Researcher: The target is an HTH iclR-type domain-containing protein from Bacillota, and the binder is a nanobody, each numbered sequentially along its chain.

Target: MKLTPAKLRYLLTIAALEKTGDGIRCIDIAVQLGVSRASACRMLSAFAGEGILSQEPDRTVRLTEAGRRMAQGYEDRFGQLYPFFHETLELSPYDARECAMALCASLSQGSMTALCESLDMKAGLPGC

Starting design: EVQLLESGGGLVQAGDSLRLSCAASGRTSEIIDMGWFRQAPGKEREFVAAIDLRREKTYYADSVKGRFTISRDNAKNTVYLQMNSLKPEDTAIYYCAAEYVGVGSPSPSQFPIYYWGQGTQVTVSS

Folding the sequences together gives this model.
């Protein structure tokens, strides 16, 4: 067990915002997640203490190399799960995201691999 | 680079209807869905309704199914939320949201980000 669903939500949001190219501040995260600025700042400070983020002189944050690697791993898991919930089960984008996040955070790598192989065979991916 | 402008909120009585609208401007070609969330005092922001702009498929929270309808104006980047049979429990600030998936990344993110409006107050009195 590595990250709570809440922590994962922060990590993936930071990674997505980084890809827009803009600097990331606590307020940007708070707005995206619908949480208080204080809560966002506490989480970002915790990530910095864990070596997942670095704080820049202009009050922005960036993923460290370790943080980016972790984020990419979870983004890959999310990308495998989200289409099943959203497209196959026809859940709303919000519900599908929450389901995919919960599994991404909770499953071991072995369980995740087994699930994705089962989904590929049963969910009717393109060409099945 | 995307701006969302909500309108249509107000004070109404239980059983009344309201129509909210949200106009998107800026770089709207990268928006993949639009929708509505709401937040009552002391509660977390919750999903209300969304429309997938390419498939034109709609989604609703269970609490509003049958009462609310989301639609779009095909000629404009505008979505509407028709709210019928309003209840005091529907009282909240309603936020328009547009889901955006980044482009230009060597490994495109599957995790979307949102553009948010400022919100419009809906108050339903008994």
């Amino acid at each position: 067990m590595k990250l709570t669903p809440a922590k994962l939500r922060y990590l993936l949001t930071i990674a997505a915002l980084e890809k827009t190219g803009d600097g990331i501040r606590c307020i940007d995260i708070a707005v995206q997640l619908g949480v208080s600025r204080a809560s966002a700042c506490r989480m970002l400070s915790a990530f910095a203490g864990e070596g997942i983020l670095s704080q820049e002189p202009d009050r922005t944050v960036r993923l460290t190399e370790a943080g980016r690697r972790m984020a990419q791993g979870y983004e890959d898991r999310f990308g495998q799960l989200y289409p099943f919930f959203h497209e196959t089960l026809e859940l709303s984008p919000y519900d599908a995201r929450e389901c995919a996040m919960a599994l991404c955070a909770s499953l071991s790598q072995g369980s995740m691999t087994a699930l994705c192989e089962s989904l590929d065979m049963k969910a009717g991916l393109p060409g099945c | 680079e995307v701006q969302l402008l909500e309108s249509g909120g107000g004070l109404v009585q239980a059983g009344d209807s309201l129509r909210l609208s949200c106009a998107a401007s800026g770089r709207t070609s990268e928006i993949i869905d639009m929708g509505w969330f709401r937040q009552a005092p002391g509660k977390e922001r919750e999903f209300v309704a969304a429309i997938d702009l390419r498939r034109e498929k709609t989604y609703y929270a269970d609490s509003v199914k049958g009462r609310f309808t989301i639609s779009r104006d095909n000629a404009k980047n505008t979505v509407y939320l028709q709210m019928n049979s309003l209840k005091p429990e529907d009282t909240a600030i309603y936020y328009c949201a547009a889901e955006y998936v980044g482009v230009g990344s060597p490994s495109p993110s599957q995790f979307p980000i949102y553009y948010w409006g400022q919100g419009t107050q809906v108050t339903v009195s008994s």

How does the nanobody sit?

Modeller: Its CDR3 lies against target helices, with F111 on L12, T13, F78, R97 and M101, I113 on A16, L17 and Q32, and Y114 hydrogen bonding to Q32 and R97. In CDR2, Y59 rests on the target's H86, L91, S92 and P93, while R55 and K57 form salt bridges with E87 and E90. Framework residues F37 and F47 meet the target's Y94. All structures and outcomes here are computed, not measured, however plausible they seem.

Researcher: Does binding get worse or better with Y59W plus P108D?

Modeller: Most likely neither, so the starting design remains the running best. W59 keeps the tyrosine's contacts and adds hydrogen bonds to the backbone of target E90 and L91. In CDR3, position 108 goes from grazing target K19 to grazing G79, and I113 loses target Q32. A larger aromatic seems tolerated at 59, though the paired mutations could mask each other.

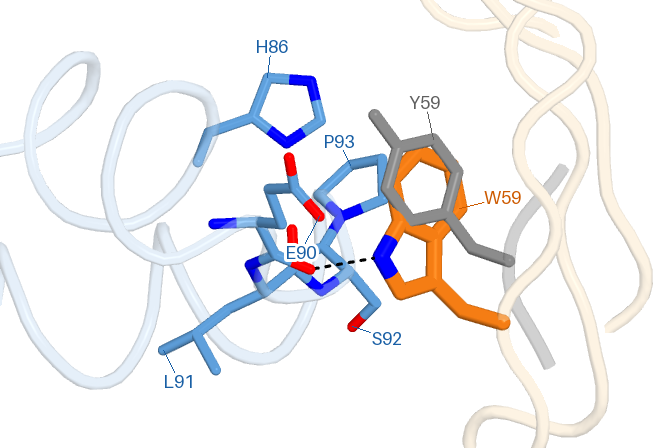
Y59W beside target H86 and E90 to P93, with the old side chain gray, the new one orange and target residues blue. Each close-up shows one of several predicted models, with close polar atoms joined by dashes; the text counts only contacts that most of the models share.

Researcher: True or false: K57R changes binding very little.

Modeller: True, as predicted. Arginine preserves lysine's packing and salt bridge with target E90, so either positive side chain appears to serve. The binder's F111 loses target M101, and the mutation is not kept.

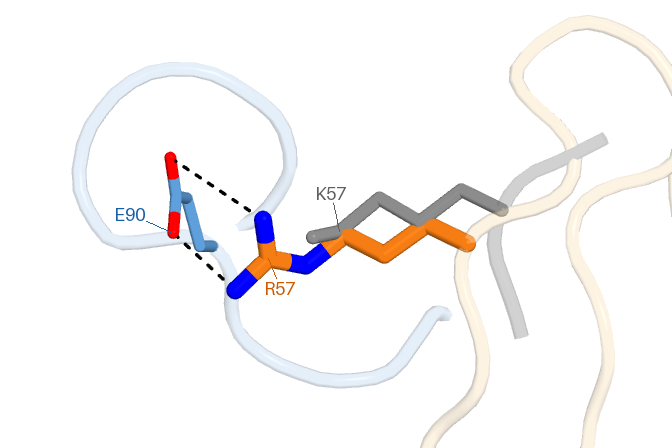
K57R beside target E90.

Researcher: Is Y59R bad news for binding?

Modeller: Yes, predicted binding suffers. The variant yields no reliable pose, so its contacts are unknown. Presumably a flexible, charged chain is a poor substitute for a ring lying across target H86, L91, S92 and P93.

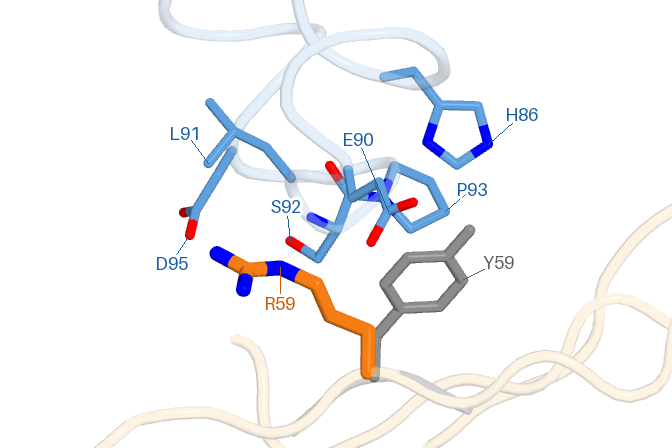
Y59R laid onto the earlier design's pose, near target H86, E90 to P93 and D95.

Researcher: True or false: the I113F variant would outperform the running best.

Modeller: False, it is expected to underperform. Phenylalanine still touches target A16 and L17 but trades Q32 for T20, and the binder's F111 loses target T13. The rigid ring may fit this helical surface awkwardly and disturb its neighbour.

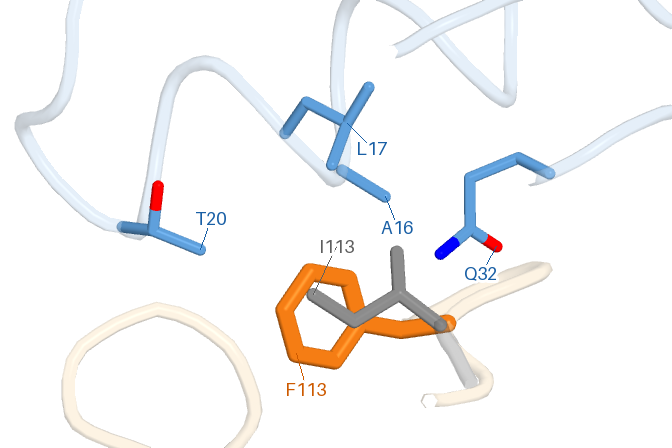
I113F among target A16, L17, T20 and Q32.

Researcher: Is S109Y an improvement or a regression?

Modeller: Neither, it is modelled on par and left behind. This CDR3 serine touches target K19 and hydrogen bonds to E75, whereas tyrosine reaches P83 and E87, hydrogen bonding to the latter. The binder's D33 and E99 pick up target R97, while I113 loses Q32. The gains and losses may cancel.

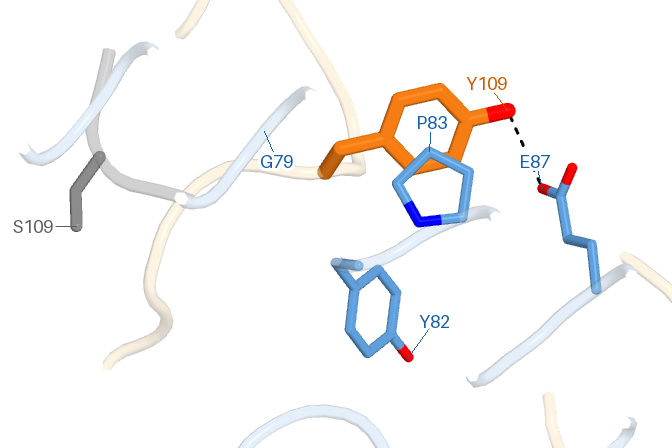
S109Y near target G79, Y82, P83 and E87, with the old binder laid onto the new pose.

Researcher: Any binding benefit from Y59K with Y114F?

Modeller: None, the pair is a predicted liability, with no dependable pose. It removes the ring at 59 and the hydroxyl at 114, a likely partner for target R97. The result resembles Y59R, but neither mutation can be blamed alone.

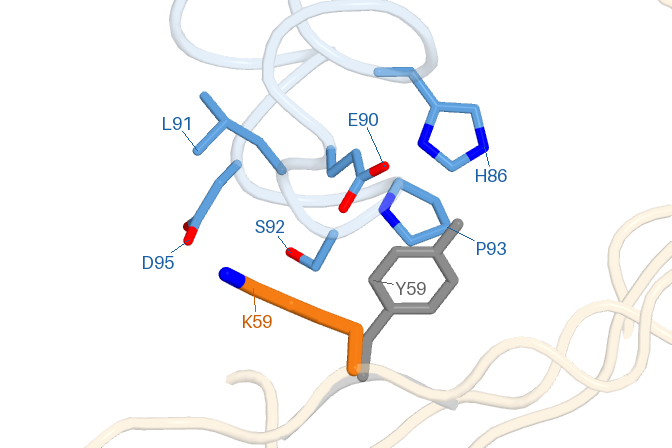
Y59K laid onto the earlier design's pose, near target H86, E90 to P93 and D95.

Researcher: Does S105T with I113V make binding worse or better?

Modeller: Most likely neither, so both are dropped. In CDR3, S105 only brushes target K19, and threonine has no lasting contact. The shorter V113 retains target A16 and L17 but misses Q32, while the binder's W116 gains a hydrogen bond to the backbone of target V31. A small aliphatic residue seems acceptable at 113.

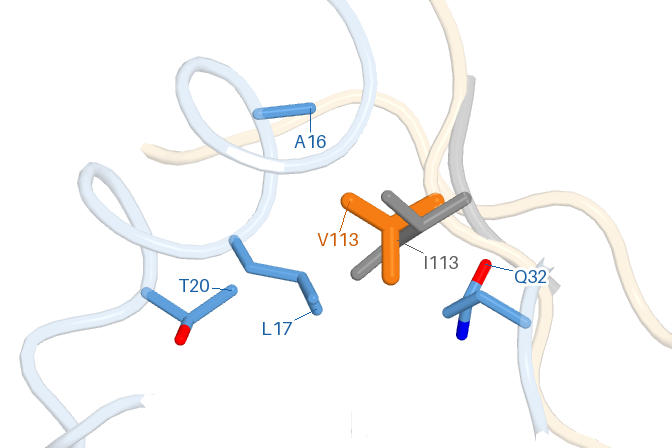
I113V near target A16, L17, T20 and Q32.

Researcher: True or false: compared with the running best, I113L changes binding very little.

Modeller: False, predicted binding improves, and this becomes the running best. Leucine touches the same target A16, L17 and Q32. W116 gains the bond to target V31, but it also does so in the valine variant, so the contacts don't fully explain the gain. Branching one carbon farther from the backbone may simply fit better.

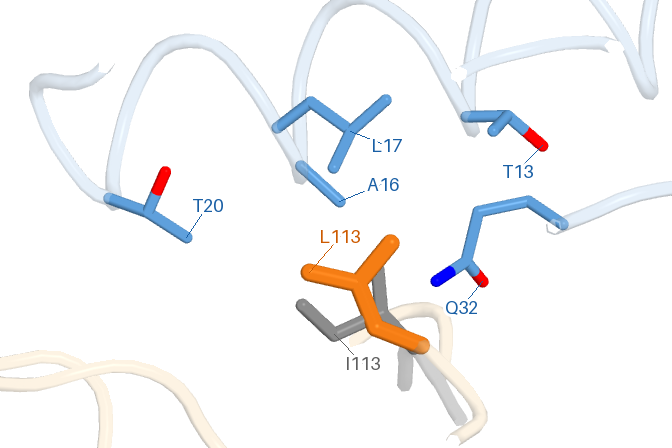
I113L among target T13, A16, L17, T20 and Q32.

Researcher: With L113 in place, is F111N bad news?

Modeller: Yes, modelled binding suffers. Phenylalanine sits firmly against target L12, T13, F78 and M101, whereas asparagine only skims them, along with A16 and R97. A small polar amide probably leaves this largely hydrophobic patch underfilled.

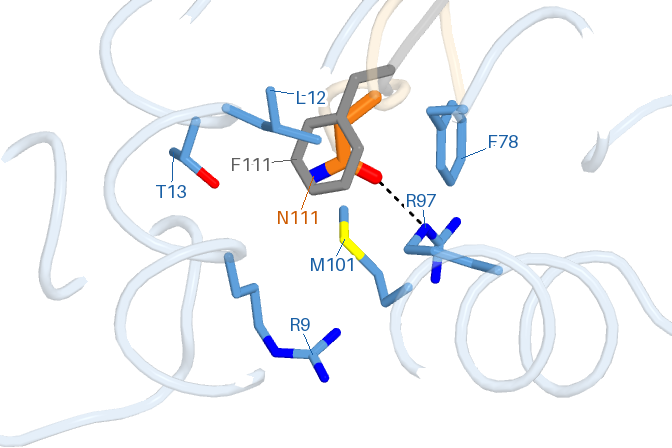
F111N among target R9, L12, T13, F78, R97 and M101.

Researcher: True or false: S109F with L113Y would outperform the running best.

Modeller: False, it is predicted to fall far short. S109, which in the running best only grazes the target around G79, gives way to a ring against G79, P83 and E87. Y113 keeps target L17 and Q32 but swaps A16 for T20. The binder's R45 gains a backbone bond to target Q32, and W116 loses its bond to V31. Given I113F and S109Y, the ring at 113 is the likelier cause, though it is not isolated here.

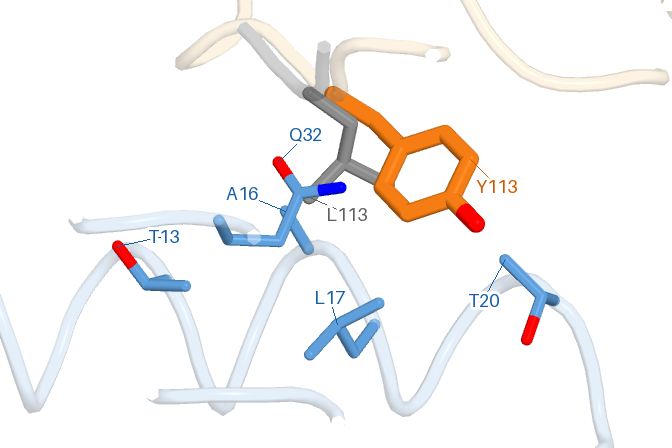
L113Y among target T13, A16, L17, T20 and Q32.

Researcher: Is L113E an improvement or a regression?

Modeller: A large predicted regression, and no credible pose emerges. Glutamate would put a charge where leucine covers the nonpolar target residues A16 and L17, which probably cannot repay the cost of stripping away its water.

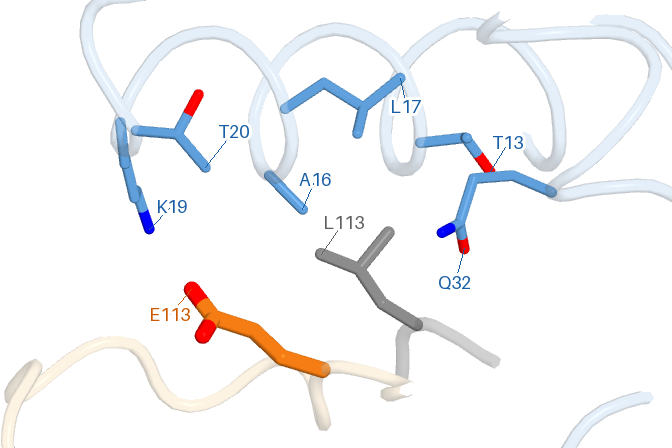
L113E near target T13, A16, L17, K19, T20 and Q32.

Researcher: Any binding benefit from D52W?

Modeller: None, it is a liability in the predictions. This CDR2 aspartate hardly reaches target H86, while tryptophan lies against both H86 and E87. The added contact doesn't explain the decline, though a bulky ring may suit this polar spot poorly.

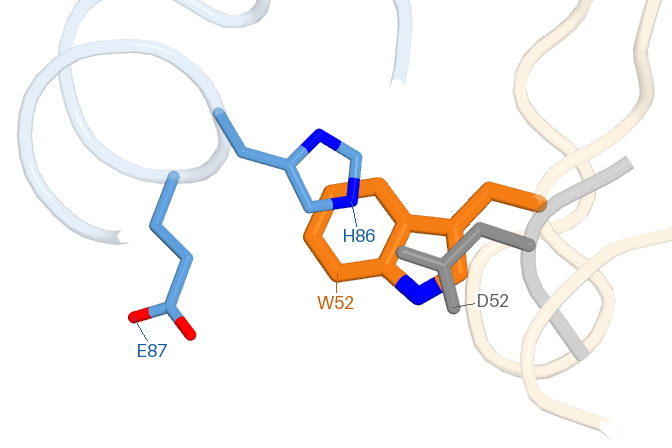
D52W beside target H86 and E87.

Researcher: Does binding get worse or better with Y59R, now on the L113 background?

Modeller: Much worse, most likely. Arginine abandons target H86, L91, S92 and P93 for a salt bridge with D95. The binder's D33 and D52 move against target P93, and R45 meets G34, suggesting a shifted pose. The new charge pair apparently cannot replace the ring's broad contact.

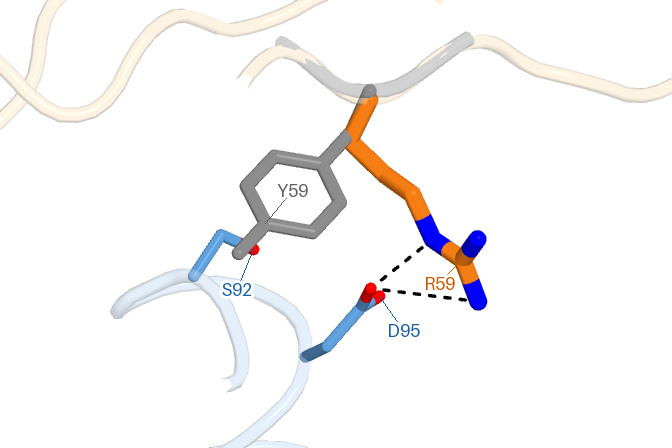
Y59R near target S92 and D95, with the old binder laid onto the new pose.

Researcher: True or false: D52N with Y114N changes binding very little.

Modeller: False, computed binding deteriorates. Position 52 still just brushes target H86. N114 keeps the backbone hydrogen bond to target Q32 but loses the bond to R97. The binder's D33, A50 and E99 gain contacts, while F37 leaves target Y94 and P112 leaves R97. Those losses may matter, but the two mutations cannot be separated.

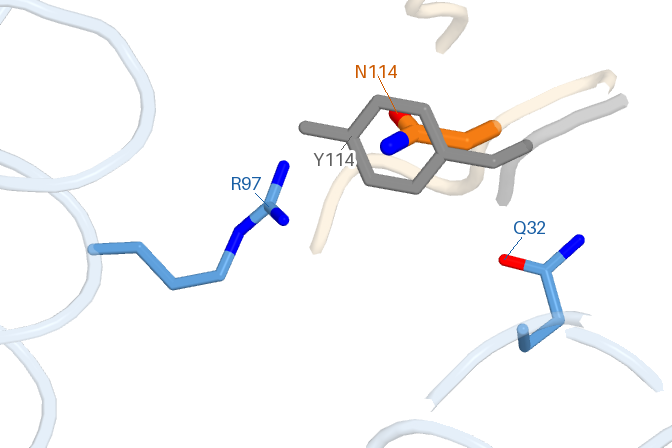
Y114N near target Q32 and R97.

Researcher: Is R54T with L113K bad news?

Modeller: Yes, binding is expected to suffer badly, and the pose is too uncertain to read. R54 in CDR2 has no stable target contact to lose, so suspicion falls on the lysine. Like glutamate, it would bring charge to target A16 and L17.

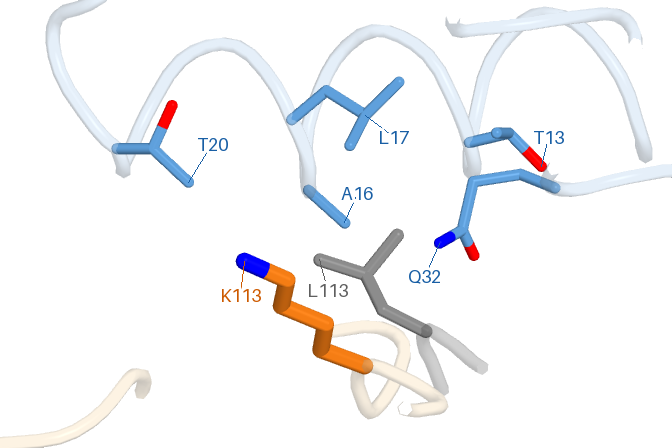
L113K near target T13, A16, L17, T20 and Q32.

Researcher: True or false: Y100R with Y114R would outperform the running best.

Modeller: True, it is predicted to, and both mutations are kept. Position 100 in CDR3 stays peripheral, grazing target T20 instead of Q32. R114 retains the backbone bond to target Q32, gives up the bond to R97 and lies against Y94. The binder's D33 gains target P93 and a hydrogen bond to Y94, which E99 also joins, while F111 loses T13 and W116 loses V31. Closer enclosure of target Y94 may explain the gain, but neither arginine earns the credit alone.

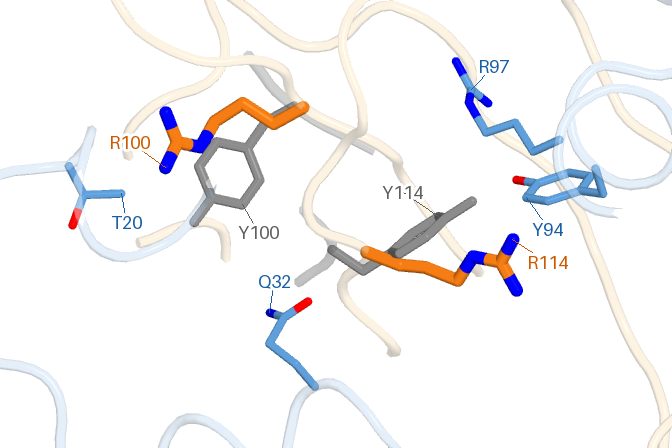
Y114R and Y100R with target T20, Q32, Y94 and R97.

Researcher: Which design is best overall?

Modeller: That last variant, carrying Y100R, I113L and Y114R. Its predicted binding is far better than the start's, with moderate confidence in the interface.

Final design: EVQLLESGGGLVQAGDSLRLSCAASGRTSEIIDMGWFRQAPGKEREFVAAIDLRREKTYYADSVKGRFTISRDNAKNTVYLQMNSLKPEDTAIYYCAAERVGVGSPSPSQFPLRYWGQGTQVTVSS

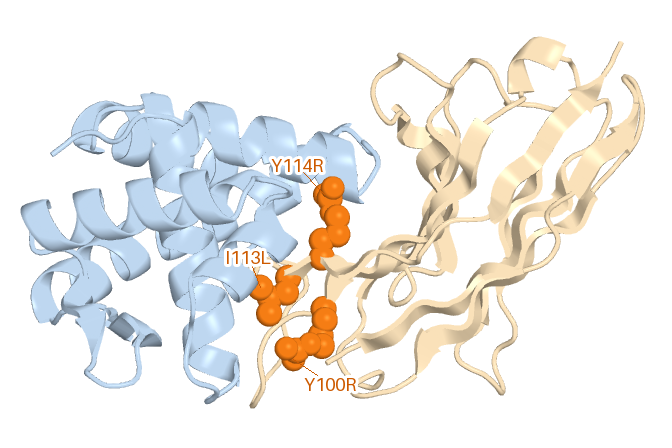
The whole final complex, with the target pale blue, the binder pale orange and the side chains that differ from the start as orange spheres.

Researcher: What does this target want from a binder?

Modeller: The predictions favor three anchors: an aromatic at 59 across target H86 and L91 to P93, phenylalanine at 111 against L12, F78 and M101, and an aliphatic residue at 113, preferably leucine, against A16, L17 and Q32.

Around them, the best model surrounds target Y94 with the binder's D33, F37, F47, A50, E99 and R114. It pairs D33 and E99 with target R97, keeps a positive side chain at 57 for target E90, and holds target Q32 through the backbone at 114.

The predictions argue against positive charge at 59, a small polar residue at 111, rings or charges at 113, and tryptophan at 52. Extra contacts alone, as at 109, bring no predicted gain.